Target, a bacterial hemoglobin-like protein: MQTLYDQLGGEQKVRELADAFYDVMDTNERAKTIRALHPKNLDASREKFFMFLSGWLGGPPLYVNHFGHPRLRARHLPFPIGEKERDEWMLCMREAMNRVGLNDLVKAQLEGAFFRTADFMRNQG

Starting antibody Fv: VH: EVKLVESGGGLVKPGGSLKLSCAASGFTFSDYSMSWIRQTPEKRLEWVATILSDPSIIYYPDSVKGRFTISKDNARNTLYLQMSSLRSGDTALYYCTRSRYYTSPMDVWGQGTTVTVSS VL: DVLMTQTPLSLPVSLGDQASISCRSSQSLRYYNGNNKLEWYLQKPGQSPKLLIYKGSNRFSGVPDRFSGSGSGTDFTLKISRVEAEDLGVYYCFQSLSYRYTFGSGTKLEIK

Predicted starting complex, target first:
């Protein structure tokens, strides 16, 4: 039974997904609220997200090995994360999945999982 | 002038330790990713370690993981490679390189410092 | 790991000859944005490697236009239209698609 990591295409595709995600966030006006919550230089954000996604999808647990437990909700508490920010995050992720050429079945499966994870980060009404 | 100068190489017995340094000048050191690349006696180039501009993000190949530690001191514009549990297979000329970020070209290389691991 | 295979391993030439060096990767180096994650480096005798070509075909600053890179995906070629003495040395291809960087074994360009 293949992991989602393997089904996506392994390291290359997961890295492409992380890069495309931040490319969308950096350039799409509809994502400017969540972009403003990120540093000017996105290089570290890109790499940390790649490392997180690797383990989250069932690949090498790069984030845990480097930084320990991700503690996603705790790390997002200092930032205002409401429905608008969640929806902007999902907009970036949907477009990123399109740009890297994921098939429709894989996109549908991941979209639900990504939405639940992004929604879990909300700390605003 | 952008310049990288490695030092700290030498002759070490198997199981020993060395610390390499790479002094950087002519650029904003903290903005760059840095790597160590080694050249074996057979003239093969092998990647050894990378540290990003964010120094918490570090990569190693399996062959050195747990034995080598890359670090950088932005205040001194210096990159380090702490090597321990050295083996004969670690014998090489060690180069320091920079890149804008780790997937960018390595546009500047130092002259290298030689590590020889021999009984 | 991405395996990089260079041919030939040794390339004897006369000055003024055209030279061609091949690099093949075990998987496609083409990224989703169209860029090829392939670079060429030249190590002249007694010197450290220096960047020649990035993204498969882009000449780095100061590299003469007699050097050209071509190819895409898994097959790449470096050409030198007229070899000069300062072009002699070892040429390495390199991939940065994976965070585990790998180099080709090198091609020595030398006088017949």
């Amino acid at each position: 039974m293949q992991t989602l990591y393997d089904q996506l295409g392994g390291e290359q595709k997961v890295r492409e997904l992380a890069d495309a995600f931040y490319d969308v966030m950096d350039t799409n006006e509809r994502a400017k609220t969540i972009r403003a919550l990120h540093p000017k230089n996105l290089d570290a954000s890109r790499e940390k997200f790649f490392m997180f996604l690797s383990g989250w999808l069932g690949g090498p647990p790069l984030y845990v090995n480097h930084f320990g437990h991700p503690r996603l909700r705790a790390r997002h508490l200092p930032f205002p994360i409401g429905e608008k920010e969640r929806d902007e995050w999902m907009l970036c992720m949907r477009e990123a999945m399109n740009r890297v050429g994921l098939n429709d079945l894989v996109k549908a499966q991941l979209e639900g999982a990504f939405f639940r994870t992004a929604d879990f980060m909300r700390n605003q009404g | 002038e952008v310049k990288l100068v490695e030092s700290g190489g030498g002759l070490v017995k198997p199981g020993g330790s060395l610390k390499l340094s790479c002094a950087a000048s002519g650029f904003t050191f903290s903005d760059y990713s840095m790597s160590w690349i080694r050249q074996t006696p057979e003239k093969r180039l092998e990647w050894v370690a990378t540290i990003l501009s964010d120094p918490s993000i570090i990569y190693y190949p399996d062959s050195v993981k747990g034995r080598f530690t890359i670090s950088k001191d932005n205040a001194r514009n210096t990159l380090y490679l702490q090597m321990s549990s050295l083996r004969s297979g670690d014998t090489a000329l060690y180069y320091c390189t920079r890149s804008r970020y780790y997937t960018s070209p390595m546009d500047v290389w130092g002259q290298g410092t030689t590590v020889t691991v021999s009984s | 790991d991405v395996l990089m295979t260079q041919t030939p391993l040794s390339l004897p030439v006369s000055l003024g000859d055209q030279a061609s060096i091949s690099c093949r990767s075990s998987q496609s180096l083409r990224y989703y944005n169209g860029n090829n994650k392939l670079e060429w480096y030249l190590q002249k005798p007694g010197q450290s490697p220096k960047l020649l070509i990035y993204k498969g075909s882009n000449r780095f600053s100061g590299v003469p236009d007699r050097f050209s890179g071509s190819g895409s995906g898994t097959d790449f070629t470096l050409k030198i239209s007229r070899v000069e003495a300062e072009d002699l040395g070892v040429y390495y291809c390199f991939q940065s698609l994976s965070y585990r960087y790998t180099f080709g074994s090198g091609t020595k360009l030398e006088i017949k």

The site is mostly helical and rich in acidic side chains. Target residues Glu11, Gln12, Arg15, Glu16, Asp19, Ala20, Asp23, Arg99 and Val100 lie mainly toward the light chain. Asp43, Ala44, Arg46, Glu47, Lys48, Met51, His66 and Phe67, with loop residues Lys40 and Asn41, lie toward the heavy chain. Antibody residues are numbered sequentially along each chain and labelled heavy-chain or light-chain; unlabelled residues are the target's.

None of these binders has been made or assayed, and all structures and binding effects are predictions. Each variant is built on and compared with the incumbent, the best design up to that point.

## Variant 1

Light-chain Leu97→Met alters a CDR-L3 residue that rests against Gln12. The variant scores level with the incumbent and is not retained. Methionine keeps the contact, suggesting that either nonpolar side chain serves here.

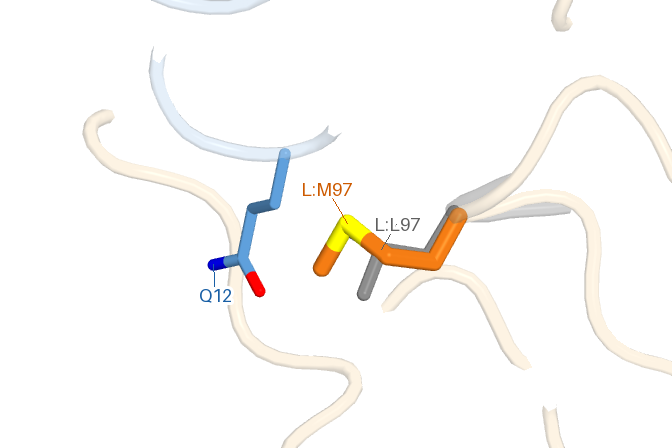
Light-chain Leu97→Met beside Gln12, with the old side chain in gray, the new one in orange and the target in blue. Each close-up shows one of several predicted models, with close polar atoms joined by dashes; the discussion ignores those that don't recur across predictions.

## Variant 2

Light-chain Ser28→Ala + Tyr31→Leu + Tyr32→Leu changes three CDR-L1 residues. Light-chain Ser28 only grazes Gln12, while light-chain Tyr31 lies against Glu16 and Asp19 and hydrogen-bonds to the latter. Light-chain Tyr32 contacts Glu16, Ala20, Arg99 and Val100, hydrogen-bonding to Asp23 and, through its backbone, to Glu16.

The combination is computed to be strongly unfavorable and is discarded. The variant cannot be placed reliably on the target. Losing two rings and their hydroxyls is a plausible cause, although no mutation is isolated.

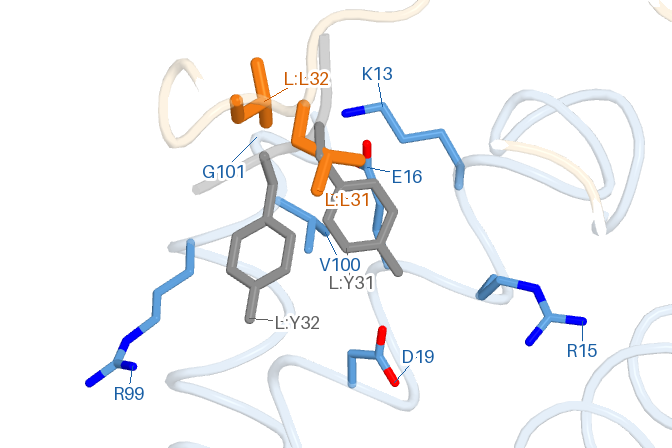
Light-chain Tyr31→Leu + Tyr32→Leu laid onto the incumbent's pose, near Arg15, Glu16, Asp19, Arg99 and Val100.

## Variant 3

Heavy-chain Asp54→Glu lengthens a CDR-H2 residue that touches Ala44 and forms a salt bridge with Lys48. Predicted binding is essentially unchanged, and the incumbent stands. Glutamate still touches Ala44, but the salt bridge disappears, as does a backbone hydrogen bond from light-chain Arg30 to Gln12. Neither seems essential in this setting.

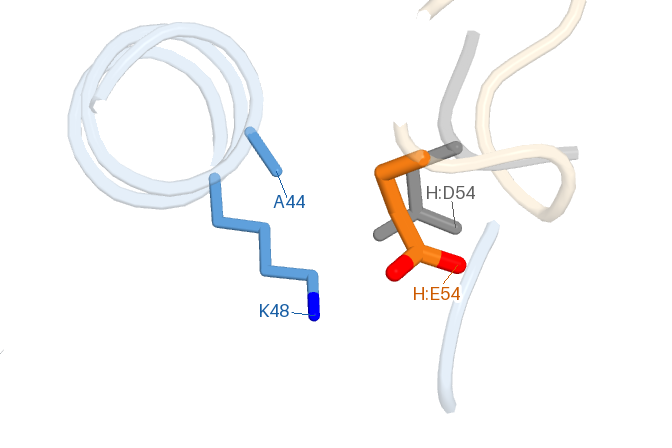
Heavy-chain Asp54→Glu with Ala44 and Lys48.

## Variant 4

Light-chain Ser28→Tyr puts a ring on a CDR-L1 residue in marginal contact with Gln12. The effect is computed to be neutral, so serine stays. Tyrosine makes similarly little contact, and light-chain Arg30 loses its bond to Gln12. The position is probably too peripheral for added bulk to matter.

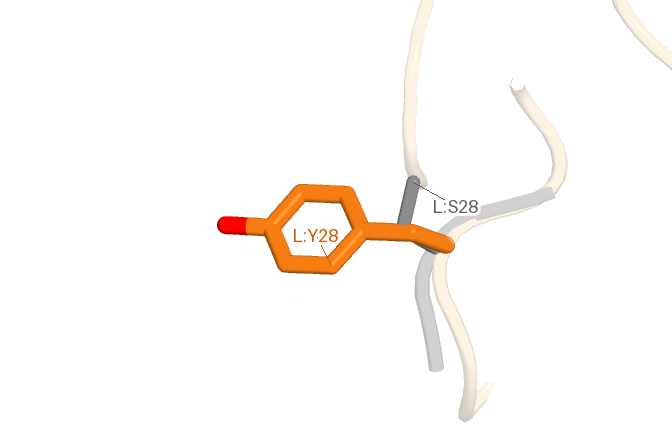
Light-chain Ser28→Tyr, with no target residue near enough to be drawn.

## Variant 5

Heavy-chain Ser56→Gly + light-chain Tyr32→Glu + light-chain Leu97→Ile spans three loops. The serine, in CDR-H2, brushes Lys48 and Phe67, the tyrosine reaches from Glu16 and Asp23 to Val100, and the leucine meets Gln12.

This variant scores far below the incumbent and is dropped. No dependable binding geometry emerges. Replacing a ring with a carboxylate among Glu16, Asp19 and Asp23 could both remove packing and add repulsion, but the other mutations may contribute.

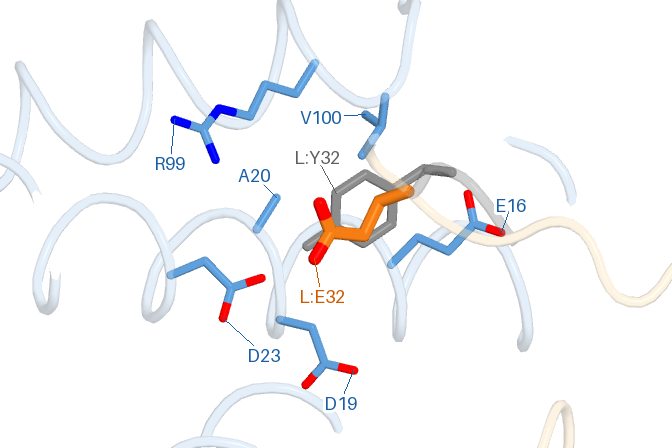
Light-chain Tyr32→Glu among Glu16, Asp19, Ala20, Asp23, Arg99 and Val100.

## Variant 6

Heavy-chain Tyr101→Lys replaces a CDR-H3 ring that lies against Asp43. The mutation is predicted to stabilize the complex, and the variant becomes the incumbent.

Lysine makes only glancing contact with Asp43. Elsewhere, light-chain Tyr31 gains a hydrogen bond to the Arg15 backbone, and heavy-chain Tyr102 loses contact with Arg15. A positive charge may suit the acidic surroundings, but these contacts do not clearly explain the gain.

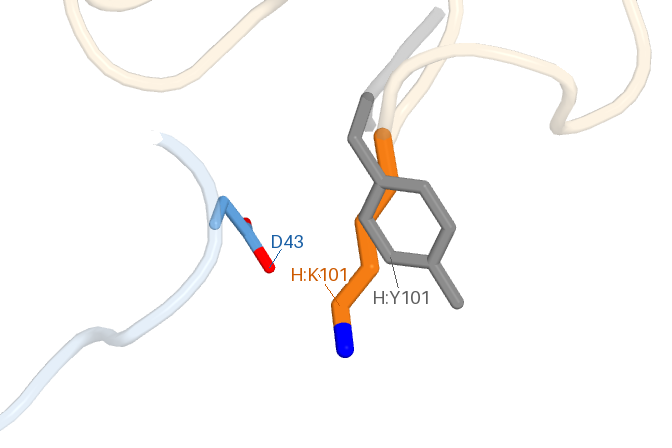
Heavy-chain Tyr101→Lys beside Asp43.

## Variant 7

Heavy-chain Ser33→Arg + Ile58→Thr + Tyr102→Arg changes one residue in each heavy-chain CDR. The serine has no persistent target contact, the isoleucine backbone hydrogen-bonds to His66, and the tyrosine lies against Glu47. The result is a better predicted binder, and all three mutations are carried forward.

Heavy-chain Arg33 forms a salt bridge with Asp43. Heavy-chain Arg102 forms another with Asp19 and a backbone hydrogen bond to Asp43, although it sits near the like-charged Arg15. Heavy-chain Thr58 makes no lasting contact. The neighbors also adjust: the heavy-chain Asp31 backbone bonds to Asn41, and CDR-H2 trades contacts with Ala44 and Met51 for added ones with Lys48 and Phe67. Charge pairing is the likely benefit, though this variant alone cannot divide the credit.

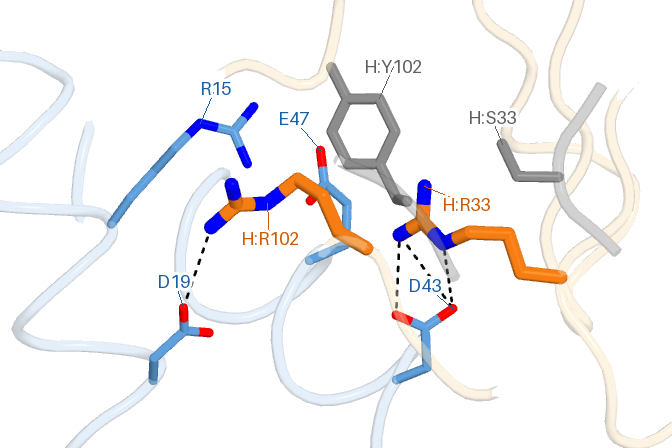
Heavy-chain Ser33→Arg + Tyr102→Arg with Arg15, Asp19, Asp43 and Glu47.

## Variant 8

Heavy-chain Arg102→Tyr restores the original residue in place of the arginine paired with Asp19. The reversion is computed to be unfavorable, so arginine remains.

Tyrosine rests on Arg15 and keeps the backbone bond to Asp43, but cannot form the salt bridge. Heavy-chain Arg100 also loses its contacts with Asn41, and a new pairing of heavy-chain Arg33 with Glu47 does not compensate. This single change supports a contribution from heavy-chain Arg102, whose attraction to Asp19 apparently outweighs repulsion from Arg15.

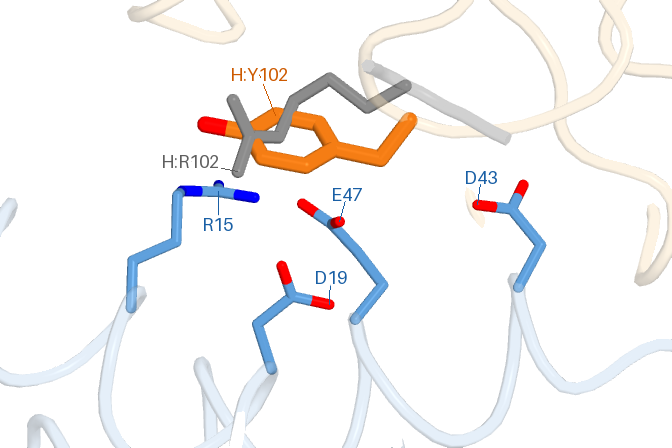
Heavy-chain Arg102→Tyr with Arg15, Asp19, Asp43 and Glu47.

## Variant 9

Heavy-chain Lys101→Tyr + light-chain Asn33→Arg pairs a reversion with a CDR-L1 mutation. In the incumbent, the lysine now lies against Asp43 and close to the positive Arg46, while the asparagine has no regular target partner. The variant scores about the same as the incumbent and is not adopted.

Tyrosine keeps the Asp43 contact, and light-chain Arg33 touches Arg99 despite their shared charge. Light-chain Arg30 regains its bond to Gln12. The mutations may offset each other, or lysine may matter less now that two arginines engage the acidic surface.

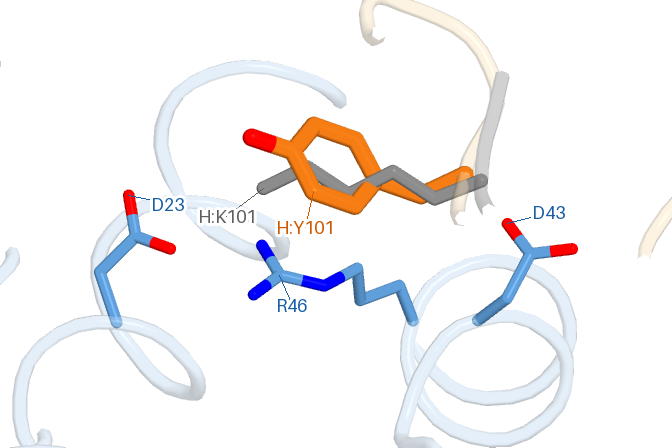
Heavy-chain Lys101→Tyr with Asp23, Asp43 and Arg46.

## Variant 10

Heavy-chain Tyr59→Leu + light-chain Tyr32→His + light-chain Tyr99→Lys removes three tyrosines. The first, in CDR-H2, lies against Glu47 and hydrogen-bonds to it. The second holds its broad patch around Ala20, and the third, in CDR-L3, now only skims Glu11 and Arg15. Together the mutations are predicted to destabilize the complex severely, and none is kept.

Leucine loses Glu47. Histidine retains Ala20 and a hydrogen bond to Asp23 but gives up Glu16, Arg99 and Val100, while light-chain Tyr31 shifts its hydrogen bond from Asp19 to Asp23. Lysine pairs with Glu11 but also presses against Arg15. The new salt bridge seems insufficient to offset losses on both chains.

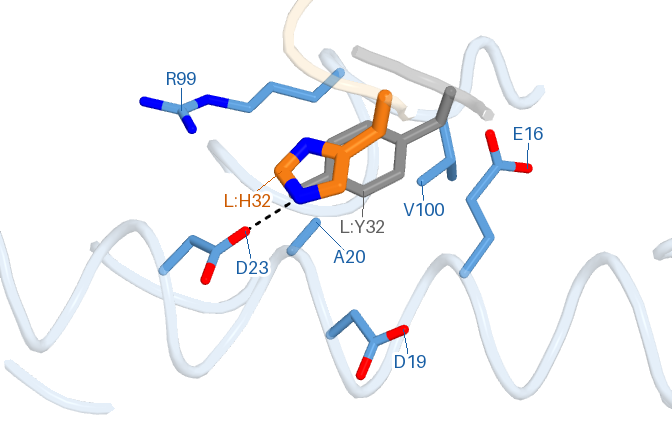
Light-chain Tyr32→His among Glu16, Asp19, Ala20, Asp23, Arg99 and Val100.

## Variant 11

Heavy-chain Ser56→Val alters a residue that, in this incumbent, hydrogen-bonds to His66 through both backbone and side chain. The variant is a poorer predicted binder and is set aside.

Valine loses these bonds and merely grazes Phe67, while heavy-chain Asp54 and Ile57 lose contact with Lys48. A small hydroxyl side chain probably seats this loop better than a branched nonpolar one.

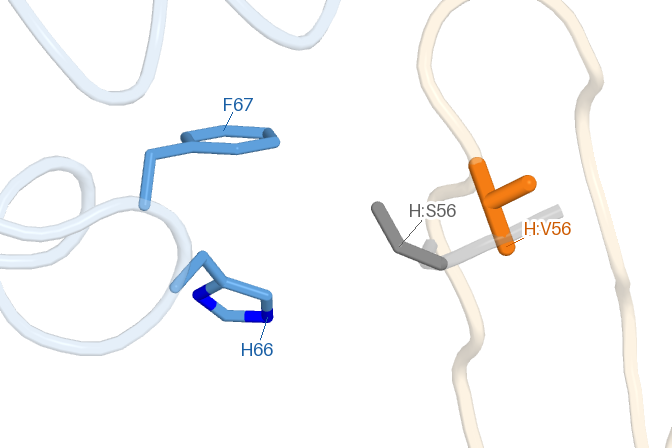
Heavy-chain Ser56→Val near His66 and Phe67.

## Variant 12

Heavy-chain Asp54→Glu + heavy-chain Arg102→Glu + light-chain Gln27→Arg changes the salt-bridge partners of Lys48 and Asp19, respectively, and a CDR-L1 residue now in slight contact with Gln12. It scores below the incumbent, which is retained.

Heavy-chain Glu54 touches Ala44 instead of Lys48, and light-chain Arg27 stays peripheral. Heavy-chain Glu102 places a negative charge near Asp19, and neighboring CDR-H3 contacts with Asn41 and Asp43 vanish. The charge reversal is the likeliest cause, consistent with variant 8, although it is not tested alone.

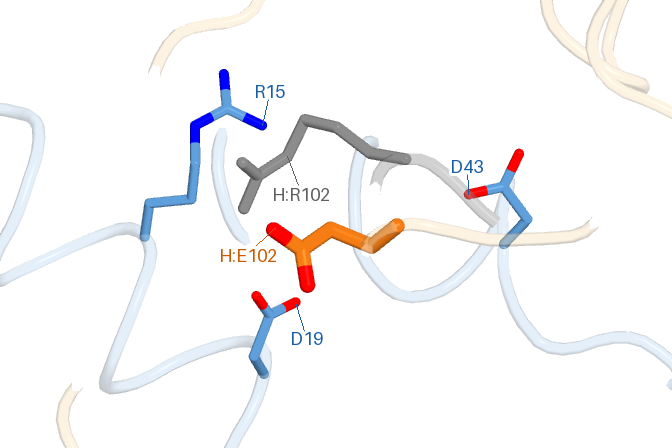
Heavy-chain Arg102→Glu with Arg15, Asp19 and Asp43.

## Variant 13

Heavy-chain Leu52→Pro affects a CDR-H2 residue resting against Glu47. The mutation is computed to be highly unfavorable, and leucine stays.

Proline still touches Glu47, and heavy-chain Ser53 gains hydrogen bonds to Asp43. However, heavy-chain Lys101 and Arg102 lose their Asp43 contacts, and heavy-chain Ile57 leaves Lys48. Proline's constrained backbone may reshape the loop and displace its neighbors, though the contacts only partly account for so large an effect.

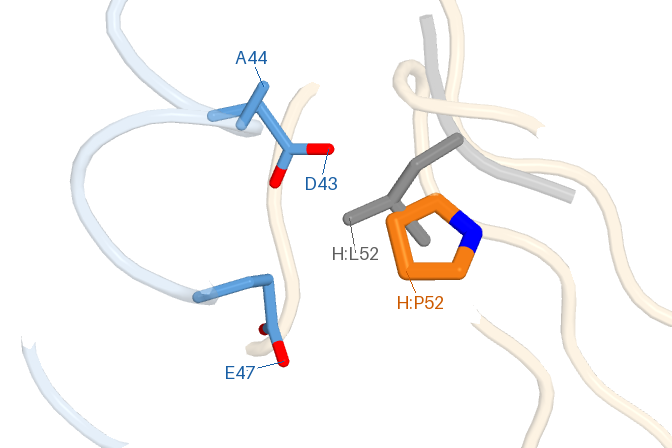
Heavy-chain Leu52→Pro with Asp43, Ala44 and Glu47.

## Variant 14

Heavy-chain Ser56→Asp + light-chain Tyr31→Asn + light-chain Tyr32→Trp replaces the hydrogen-bond partners of His66, Asp19 and Asp23, respectively. Both tyrosines also lie against Glu16. The variant is a much poorer predicted binder and is not carried forward.

Aspartate only brushes His66 and Phe67, and asparagine scarcely reaches Glu16. Tryptophan preserves packing with Glu16, Ala20, Arg99 and Val100 but makes neither of tyrosine's hydrogen bonds. The combined loss of polar contacts probably explains the decline, with each mutation's share unknown.

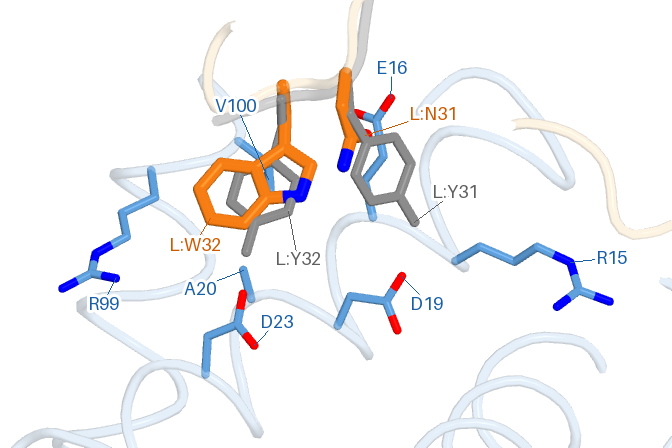
Light-chain Tyr31→Asn + Tyr32→Trp with Arg15, Glu16, Asp19, Ala20, Asp23, Arg99 and Val100.

## Variant 15

Heavy-chain Asp54→Glu is now made alone in the current incumbent, where aspartate both lies against Lys48 and forms a salt bridge with it. Predicted stability shows no clear change, and aspartate is kept. This time glutamate preserves the salt bridge and also reaches Phe67. As in variant 3, either acidic side chain appears acceptable.

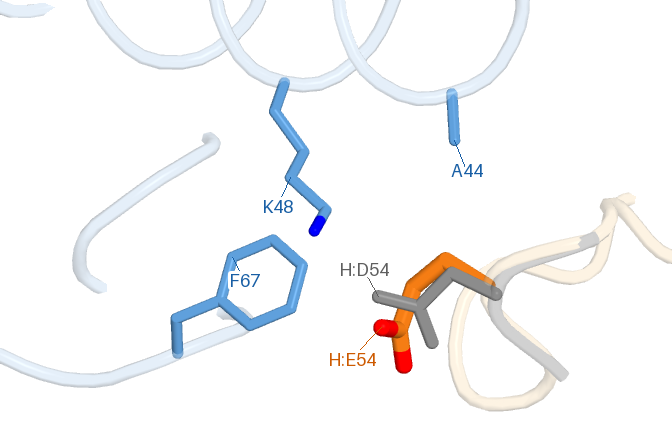
Heavy-chain Asp54→Glu with Ala44, Lys48 and Phe67.

## Variant 16

Heavy-chain Arg33→Gln neutralizes the CDR-H1 residue paired with Asp43. This is predicted to destabilize the complex greatly, so the incumbent holds.

Glutamine finds no consistent partner. Heavy-chain Asp31 loses its bond to Asn41, and CDR-H2 returns toward its earlier contacts with Ala44. The arginine's charge and reach therefore seem to anchor the arrangement that arose in variant 7.

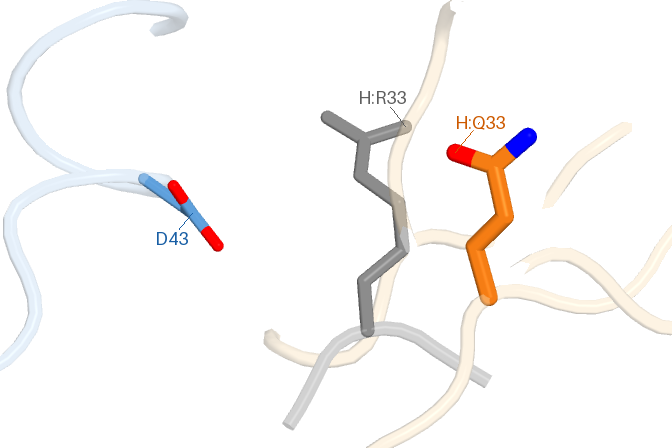
Heavy-chain Arg33→Gln beside Asp43.

## Variant 17

Heavy-chain Tyr59→Arg + Met106→Leu changes the tyrosine that touches and hydrogen-bonds to Glu47, along with a CDR-H3 residue that has no sustained target contact. The variant scores above the incumbent and replaces it.

Heavy-chain Arg59 forms a salt bridge with Glu47, while the leucine also stays clear of the target. Exchanging a neutral hydrogen bond for a charged pair is the likely benefit, though an indirect effect of the leucine cannot be excluded.

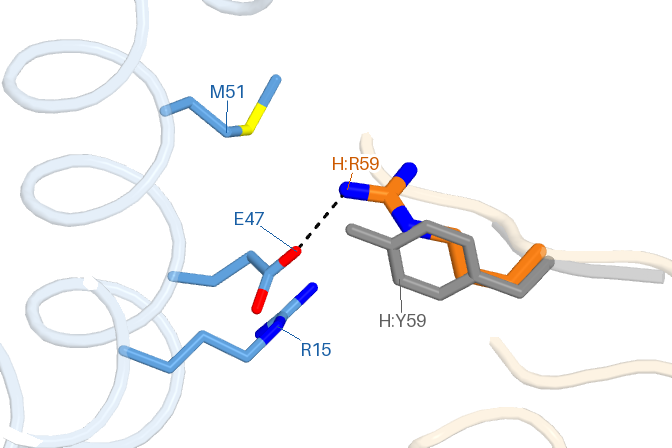
Heavy-chain Tyr59→Arg with Arg15, Glu47 and Met51.

## Final design and the target's preferences

Variant 17 is the best design overall, a far better predicted binder than the start, with a confidently modelled interface. It carries heavy-chain Ser33→Arg + Ile58→Thr + Tyr59→Arg + Tyr101→Lys + Tyr102→Arg + Met106→Leu and an unchanged light chain.

Final sequence: VH: EVKLVESGGGLVKPGGSLKLSCAASGFTFSDYRMSWIRQTPEKRLEWVATILSDPSITRYPDSVKGRFTISKDNARNTLYLQMSSLRSGDTALYYCTRSRKRTSPLDVWGQGTTVTVSS VL: DVLMTQTPLSLPVSLGDQASISCRSSQSLRYYNGNNKLEWYLQKPGQSPKLLIYKGSNRFSGVPDRFSGSGSGTDFTLKISRVEAEDLGVYYCFQSLSYRYTFGSGTKLEIK

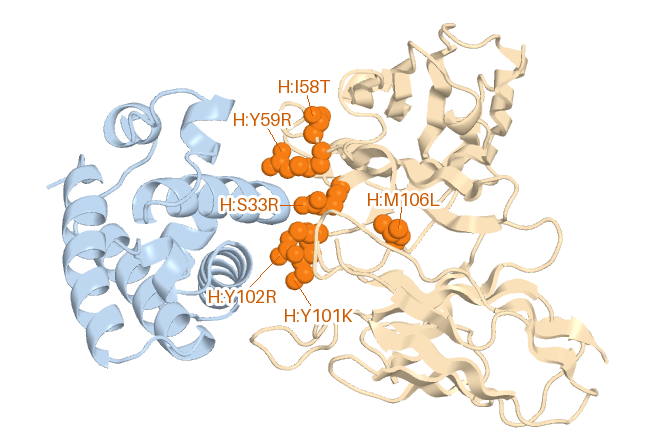
The final complex, with the target in pale blue, the binder in pale orange and the side chains that differ from the start as orange spheres.

The predictions favor long, positive side chains facing the target's carboxylates: heavy-chain Arg33 at Asp43, Arg102 at Asp19 and Arg59 at Glu47. Single mutations support the first two, whereas the third is seen only in combination. The benefit of heavy-chain Lys101 may depend on context. In CDR-H2, the models favor leucine at heavy-chain position 52 and serine at 56 for bonding to His66, and they accept either acidic residue at 54, near Lys48.

On the light chain, the predictions favor keeping Tyr31 and Tyr32, whose rings cover the helical surface while their hydroxyls can bond to Asp19 and Asp23. Every variant replacing light-chain Tyr32 scores far lower, although each also carries other mutations. Light-chain positions 28 and 97 tolerate the single changes tried, without gain.

The changes to avoid, according to these predictions, are removing the positive charge at heavy-chain position 33 or 102, introducing proline at heavy-chain 52 or valine at heavy-chain 56, and, less certainly, placing acidic residues near Asp19 and Asp23 or giving up the CDR-L1 tyrosine hydrogen bonds.